Side-chain replacements in a minibinder against a DUF4268 protein

The target is a DUF4268 domain-containing protein from Marinobacter.

Target sequence: MNYRFFVNQSNYPVCVVDDAKAFGHFLSFEFVPRRLEELESAIKRTQVGLKEELEVERTDAVLTFRPDKMVELDFFEGDNEGGSEITSLADFRSLFNDWVNFLEHEWRRNPSGTVS

Starting binder sequence: QVPSFYRLQIILFKFLVAPKSTKKEIEETKKKFEDVIKSREENGKDVESVKEFYQMFLNVVKAQN

A model of the two together, with the target as the first chain:
Amino acid sequence: MNYRFFVNQSNYPVCVVDDAKAFGHFLSFEFVPRRLEELESAIKRTQVGLKEELEVERTDAVLTFRPDKMVELDFFEGDNEGGSEITSLADFRSLFNDWVNFLEHEWRRNPSGTVS
Amino acid sequence: QVPSFYRLQIILFKFLVAPKSTKKEIEETKKKFEDVIKSREENGKDVESVKEFYQMFLNVVKAQN
Repeated sequence: MNYRFFVNQSNYPVCVVDDAKAFGHFLSFEFVPRRLEELESAIKRTQVGLKEELEVERTDAVLTFRPDKMVELDFFEGDNEGGSEITSLADFRSLFNDWVNFLEHEWRRNPSGTVS
Repeated sequence: QVPSFYRLQIILFKFLVAPKSTKKEIEETKKKFEDVIKSREENGKDVESVKEFYQMFLNVVKAQN
């Protein structure tokens, strides 16, 4: 899984995943810091064979942690078929941990942008 | 033809990655956001998430100046 992180000109953190584009979109659009413990708990439960589903608040999507240790991201397009991408739990954990580390150590809010 | 919210997110992501955008690209994307918002309003669907992404788009294109 190839990915890179950066902060764009508007101080927005961006995740690009070359071979799993929807997961890059998910991490970039969903403000993951607010949901860190929820995601970590879902990963742990899936490692012991439980299924976890998380609604993605901003993007009309569902992130599913499957008992077979796959992570599925489903997007809805109104009444019709949406997109779907699947990756292994191991790859998602690596991506997620690196993204969290990036957010904590490389991303800063502009001090004048303590914004509503 | 009104794009889906998912398609609009794909379009917005291109702006997040790009260092610059043309005036034509910006205006076309503004229309797409407005069309999606109008369609959701007419169908009684949530517009607030789309409006949040529209504001993000506007902030990004402003910063490209």

All structures here are predicted, and the binding outcomes are computed from them, not measured.

1. The starting design is the reference until a variant surpasses it, and it first receives Q9H, L16E, S49K and E52D. Binder Gln9 and Leu16 touch target Phe29 and form hydrogen bonds with target Thr59 and Asn8, respectively. Binder Ser49 grazes target Arg58, with which binder Glu52 forms a salt bridge. The predicted strength of binding shrinks sharply. No reliable complex emerges, possibly because glutamate brings charge to a nonpolar contact.

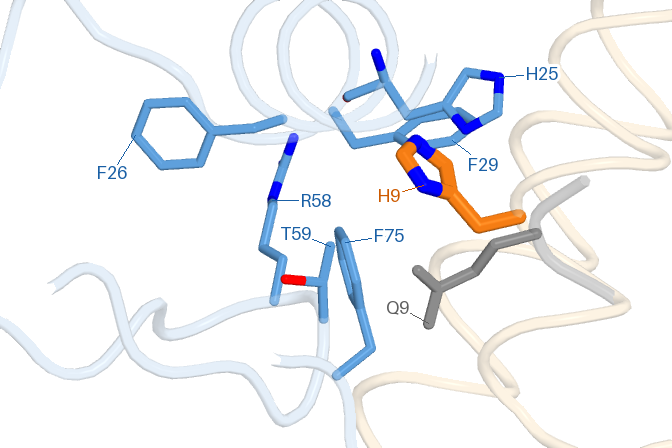
Q9H is overlaid on the earlier pose, with the old side chain gray, the new one orange and target residues, including Phe29 and Thr59, blue. Dashes in these pictures mark polar contacts in a single prediction; the text goes by what most predictions agree on, which may be fewer bonds.

2. The next variant carries L12A, E52Y, F53W and M56R. Binder Leu12, Phe53 and Met56 gather around target Phe29, while binder Glu52 pairs with target Arg58. Against the target, it is predicted to perform far worse than the reference. Its placement is uncertain, and changing size and charge around one aromatic ring may spoil the fit.

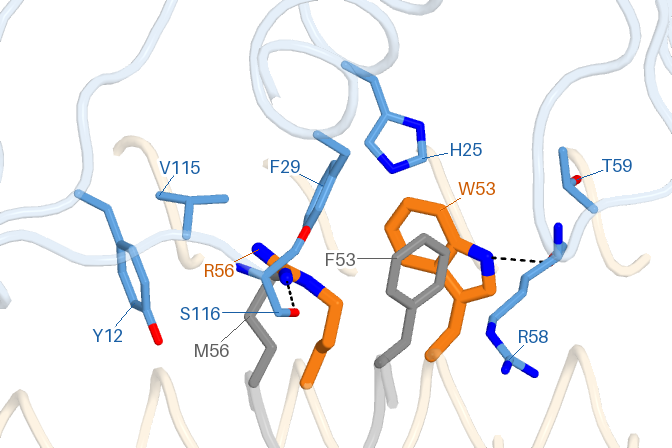
F53W and M56R are shown with target Tyr12, Phe29 and Arg58.

3. Y6R, P19E, S49A and F53H come together. Binder Tyr6 rests against target Phe75, and the backbone of binder Pro19 hydrogen-bonds to target Gln9. Binder Ser49 skims target Glu57 and Arg58, and binder Phe53 meets target Phe29, Arg58 and Thr59. Predicted affinity is improved, and this variant becomes the reference. The new Arg6 retains target Phe75 and adds a hydrogen bond to target His25, while binder Glu19 preserves the backbone bond. Binder Ala49 meets target Thr59, and binder His53 keeps only target Phe29. Arginine's long stem and hydrogen-bonding tip may suit this site, although no replacement can be credited alone.

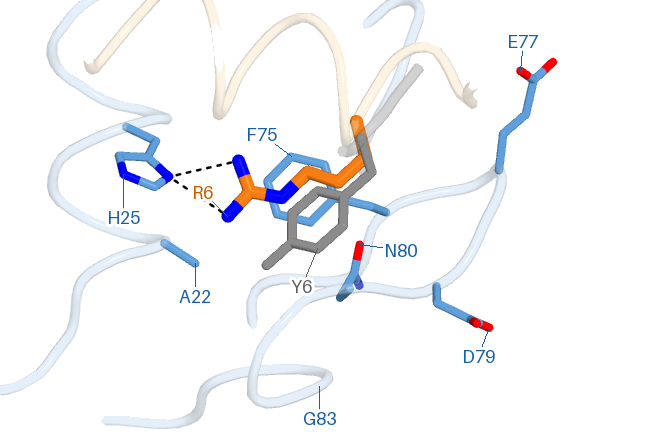
Y6R is shown with target His25, Phe75 and Glu77.

4. The new reference receives R6K, V17E, E19G and V60I. Binder Arg6 and Glu19 hydrogen-bond to target His25 and Gln9, while binder Val17 and Val60 touch target Phe6 and Tyr12. In the model, this binder greatly underperforms the reference. Both hydrogen bonds disappear, and binder Glu17 trades target Phe6 for target Val16 and a salt bridge with target Arg4. Binder Ile60 still meets target Tyr12. The new ion pair apparently cannot repay the losses.

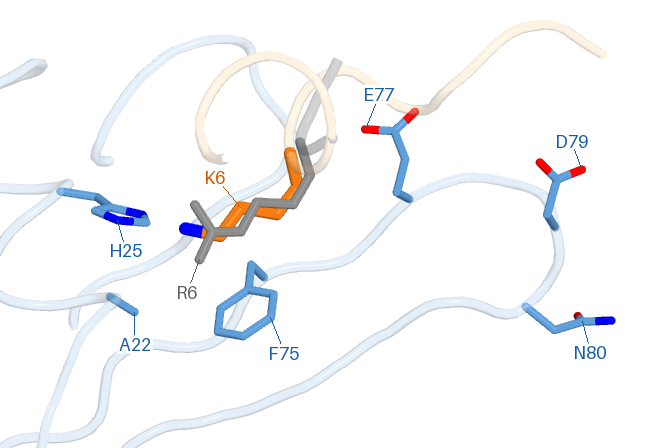
R6K is shown with target Ala22, His25 and Phe75.

5. This variant combines F5W, Q9N, E19P and A49S. Binder Phe5 touches target Asp60, to which binder Gln9 hydrogen-bonds, and binder Glu19 and Ala49 contact target Gln9 and Thr59. The computed strength of binding shrinks. Binder Trp5 gains a hydrogen bond to the backbone of target Arg58, binder Ser49 touches that arginine, and binder Pro19 keeps the loop's backbone bond. Binder Asn9, however, loses the bond to target Asp60, so its shorter reach may contribute.

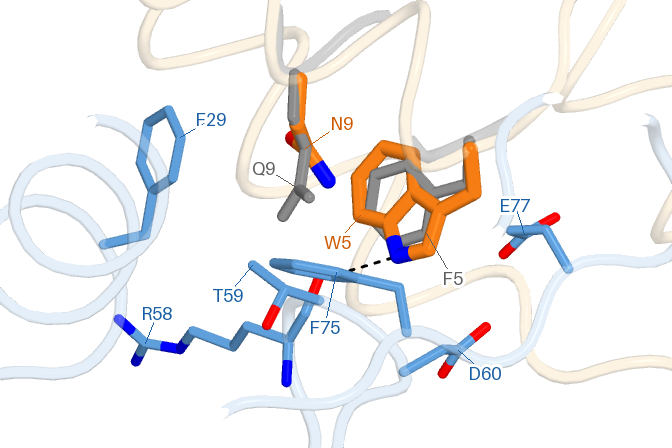
F5W and Q9N are shown with target Phe29, Arg58 and Asp60.

6. The replacements are F5Y, Q9N, F13T and N59Q. Binder Phe13 lies across target Val14, Cys15, Val16, His25 and Ser28. Binder Phe5 and Gln9 engage target Asp60, and binder Asn59 hydrogen-bonds to target Tyr12. The variant is expected to perform far worse than the reference. It finds no dependable binding position, plausibly because threonine cannot cover the surface that the phenyl ring does.

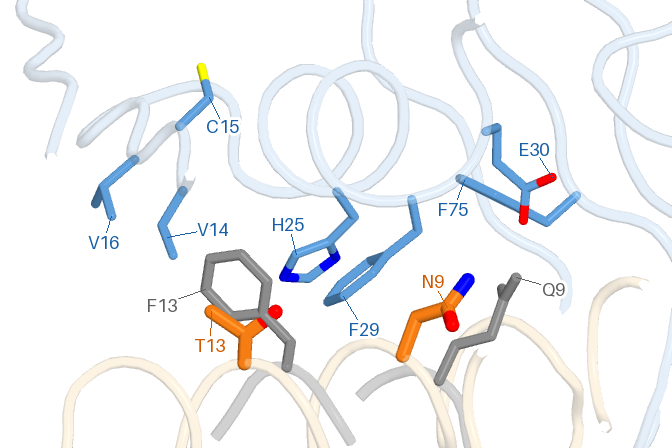
F13T and Q9N are shown with target Val14, Val16, His25 and Phe29.

7. F5I, I10R, L12V and L16I all fall in the first helix. Binder Leu12 and Leu16 adjoin target Phe29, binder Phe5 meets target Asp60, and binder Ile10 brushes target His25 and Glu81. Predicted affinity is severely compromised. The new contacts cannot be assigned, but β-branched side chains may both weaken the helix and alter its nonpolar face.

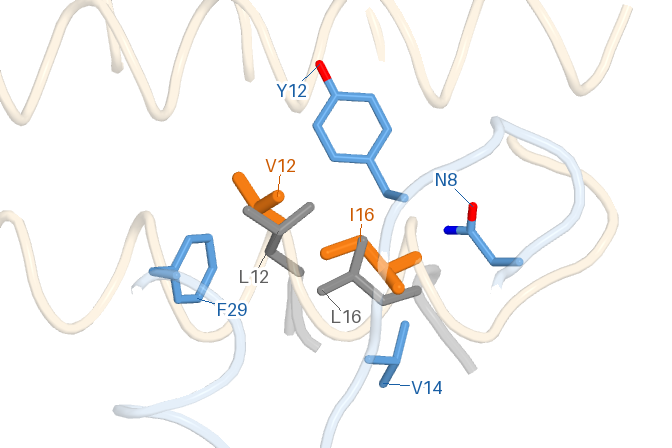
L16I and L12V are shown with target Asn8, Tyr12, Val14 and Phe29.

8. Next come F5R, R6Y, F13A and D46H. Binder Phe5 touches target Asp60, binder Arg6 and Phe13 share target His25, and binder Asp46 lightly meets target Thr59 from a loop. The modelled strength of binding falls steeply. The complex is unresolved, and the hollow left by alanine at binder position 13 is one likely cause.

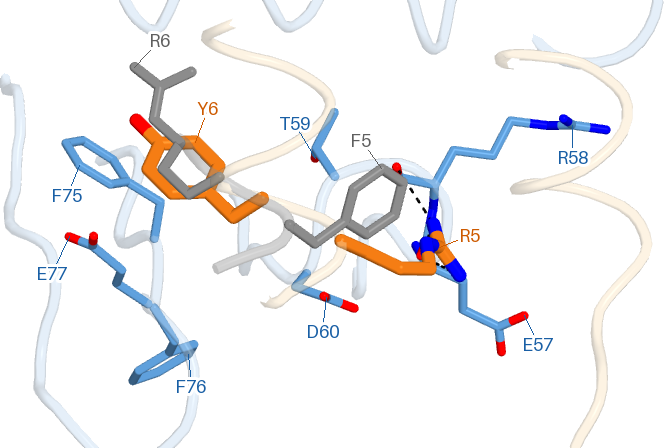
R6Y and F5R are shown with target Asp60, Phe75 and Glu77.

9. This variant has R6L, Q9Y, I10N and F13Y. Binder Arg6 and Gln9 hydrogen-bond to target His25 and Asp60, binder Ile10 is peripheral, and binder Phe13 covers the target strand from Val14 to Val16. Its predicted performance is far below that of the reference. No clear binding mode appears. Leucine cannot replace arginine's side-chain hydrogen bond, and the tyrosines may crowd their sites.

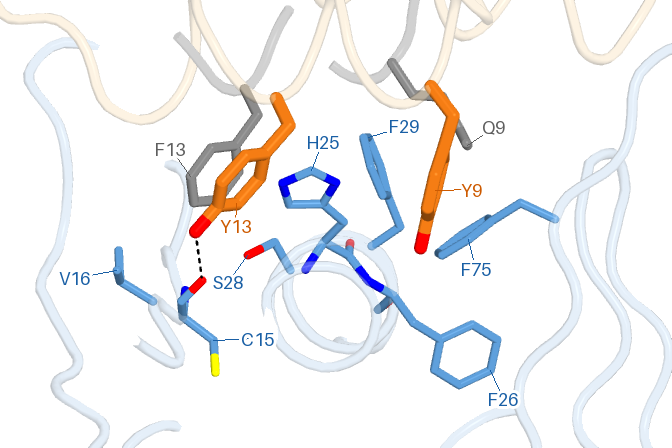
F13Y and Q9Y are shown with target Val16, His25 and Phe29.

10. F13L, R40L, A49L and M56Q span all three helices. Binder Phe13 lies against the target strand, and binder Arg40 forms a salt bridge with target Glu77. Binder Ala49 meets target Thr59, and binder Met56 contacts target Tyr12 and Phe29. Computed affinity is heavily compromised. The model offers no trustworthy arrangement, perhaps because nonpolar contact and an ion pair are given up together.

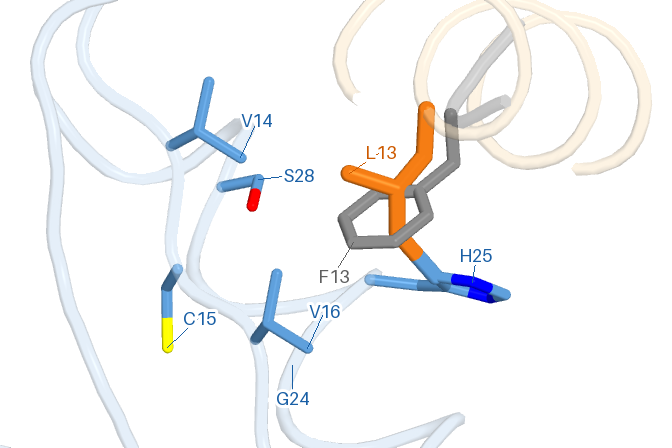
F13L is shown with target Val14, Cys15, Val16 and His25.

11. The reference receives A18S, E19G, H53Y and M56Q. Binder Ala18 grazes target Gln9, which hydrogen-bonds to the backbone of binder Glu19, and binder His53 and Met56 touch target Phe29. Predicted affinity is compromised. Binder Tyr53 adds a hydrogen bond to target Glu30, but the loop's bond is lost and binder Gln56 keeps target Tyr12 without Phe29. A looser loop and a more polar position 56 may outweigh the gain.

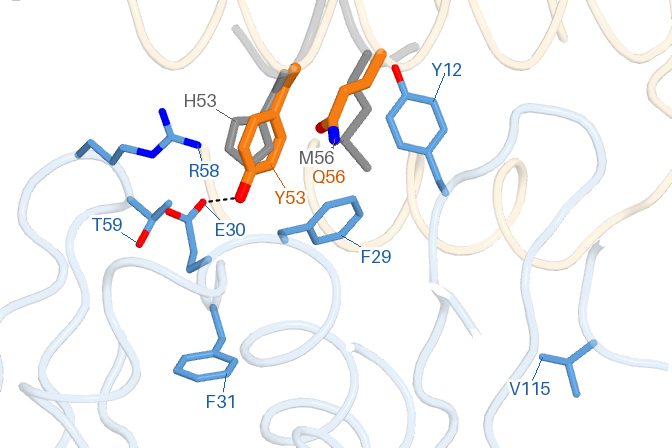
H53Y and M56Q are shown with target Tyr12, Phe29 and Glu30.

12. The replacements are I10N, E19N, M56W and V60K. Binder Met56 and Val60 both lean on target Tyr12, binder Glu19 bonds to target Gln9, and binder Ile10 skims target His25. This binder is predicted to underperform the reference by a wide margin. Its docking is uncertain, and added bulk and charge beside the target tyrosine may be responsible.

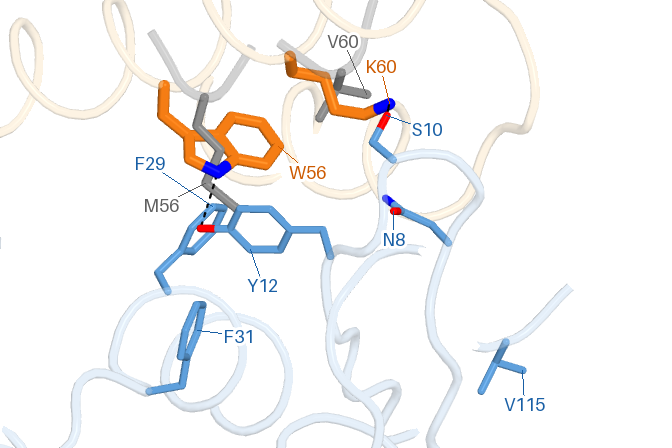
M56W and V60K are shown with target Ser10, Tyr12 and Phe29.

13. F5L, L12P, K45F and M56R are made together. Binder Phe5 meets target Asp60, binder Lys45 pairs with target Glu77, and binder Leu12 and Met56 contact target Phe29. The expected strength of binding shrinks greatly. No convincing complex forms in the model. Proline probably disturbs the first helix, and phenylalanine cannot sustain lysine's salt bridge.

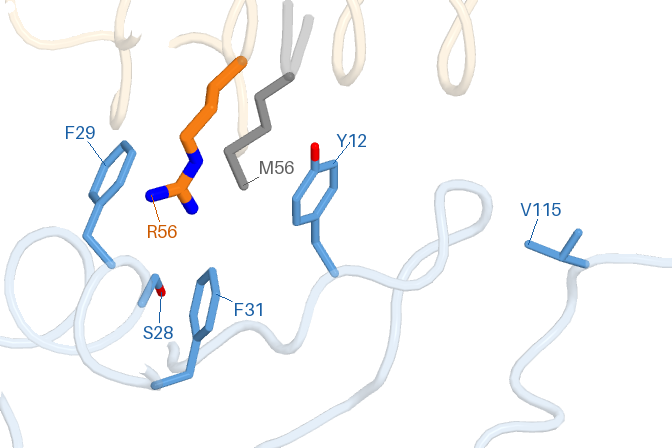
M56R is shown with target Tyr12, Phe29 and Phe31.

14. This variant carries R6Q, L16I, A18G and V60E. Binder Arg6 bonds to target His25, binder Leu16 and Val60 touch target Tyr12, and binder Ala18 brushes target Gln9. It is computed to perform far worse than the reference. Binder Glu60 gains hydrogen bonds to target Asn8 and Ser10, and binder Ile16 shifts from target Tyr12 to Val14. The bonds to target His25 and Gln9 vanish, as in variant 4, suggesting that new polar contacts do not readily substitute for them.

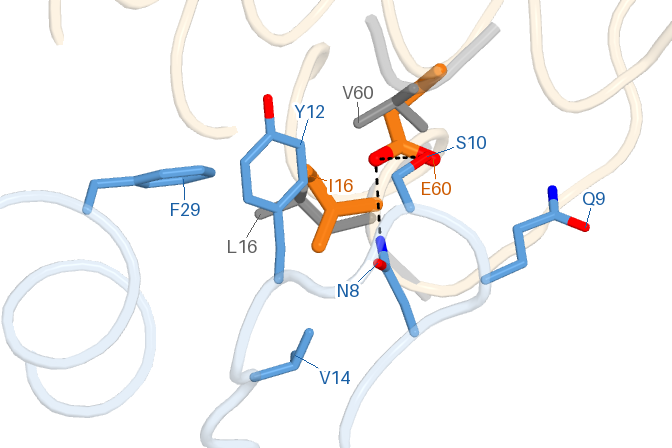
L16I and V60E are shown with target Asn8, Ser10, Tyr12 and Val14.

15. Next are F5R, V17I, R40L and M56Y. Binder Phe5, Val17 and Met56 touch target Asp60, Phe6 and Phe29, respectively, and binder Arg40 pairs with target Glu77. Modelled affinity is severely compromised. Without a reliable structure the cause is unclear, though removing the salt bridge and exchanging flexible methionine for a rigid ring are both candidates.

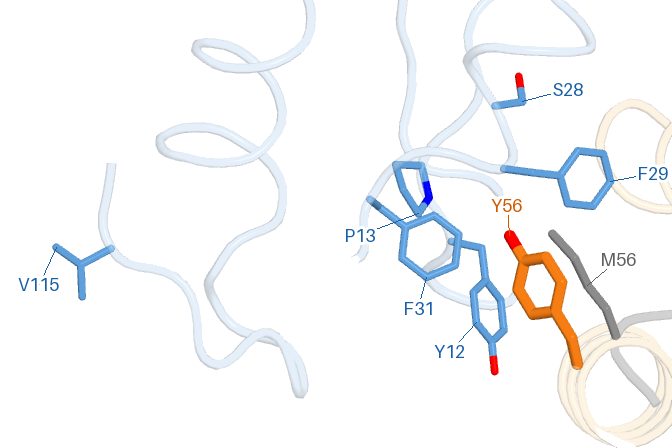
M56Y is shown with target Tyr12, Pro13 and Phe29.

16. The reference receives K14E, K24E, E52R and V60T. Binder Lys14, Lys24 and Glu52 have no lasting contact with the target, while binder Val60 touches target Tyr12. This binder is predicted to outbind the reference and takes its place. The backbone of binder Thr60 hydrogen-bonds to target Ser10, binder Arg52 lies against target Arg58 despite their like charges, and neither new glutamate engages the target. The added bond may help, but the contacts do not fully explain the gain.

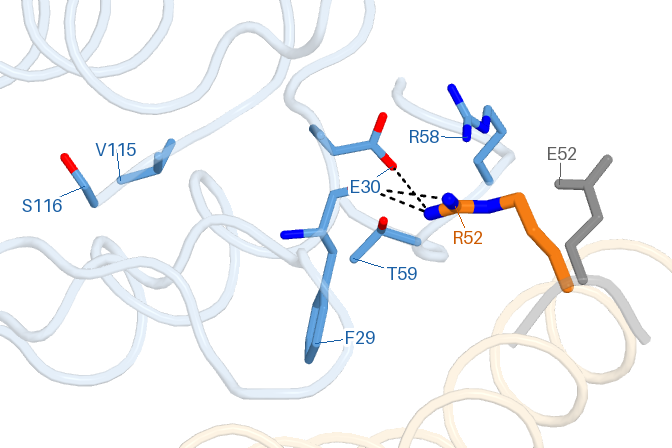
E52R is shown with target Glu30, Arg58 and Thr59.

17. R6H, F13M, R40Q and N59G are made in this new reference. Binder Arg6 and Asn59 hydrogen-bond to target His25 and Tyr12, binder Phe13 covers the target strand, and binder Arg40 pairs with target Asp60 and Glu77. The predicted strength of binding drops sharply, and the reference stands. The variant cannot be placed reliably, probably because several separate anchors change at once.

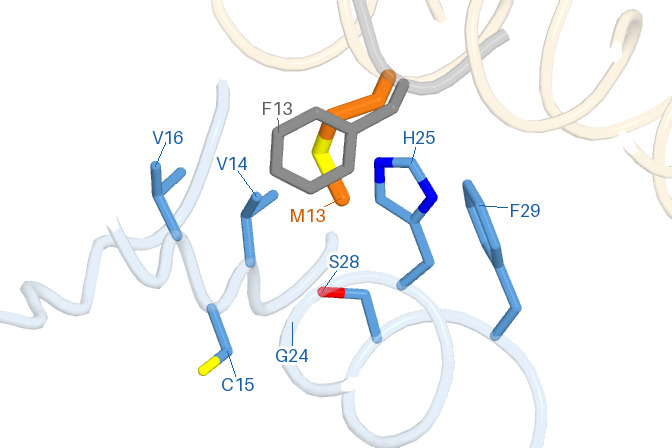
F13M is shown with target Val14, Val16, His25 and Ser28.

The best design is variant 16, which carries Y6R, P19E, S49A and F53H from variant 3 along with K14E, K24E, E52R and V60T. Its interface is modelled with confidence, and its predicted binding is far better than that of the starting design.

Final binder sequence: QVPSFRRLQIILFEFLVAEKSTKEEIEETKKKFEDVIKSREENGKDVEAVKRHYQMFLNTVKAQN

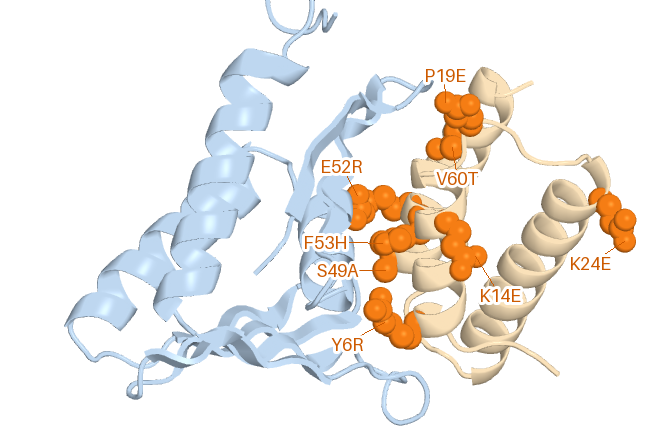
The final complex is shown with the target pale blue, the binder pale orange and the side chains that differ from the start as orange spheres.

The predictions favor a nonpolar center, with binder Phe13 against target Val14, Cys15, Val16, His25 and Ser28, binder Leu12 against target Phe29, and flexible binder Met56 against target Tyr12 and Phe29. Every variant that alters one of these three binder residues fares worse, although always with other replacements present, so their individual importance is an inference. Binder Val17 extends this surface to target Phe6, and histidine is accepted at binder position 53.

Around that center, the predictions favor polar side chains with enough reach: binder Arg6 for target His25, binder Gln9 for target Thr59 or Asp60, binder Arg40 for target Asp60 and Glu77, and binder Asn59 for target Tyr12. The backbones of binder Leu16, Glu19 and Thr60 hold target Asn8, Gln9 and Ser10. The predictions weigh against proline or added β-branching in the first helix, glycine at binder positions 18 and 19, and charge or large rings at binder position 56. They also disfavor gaining a new hydrogen bond or salt bridge at the expense of these anchors.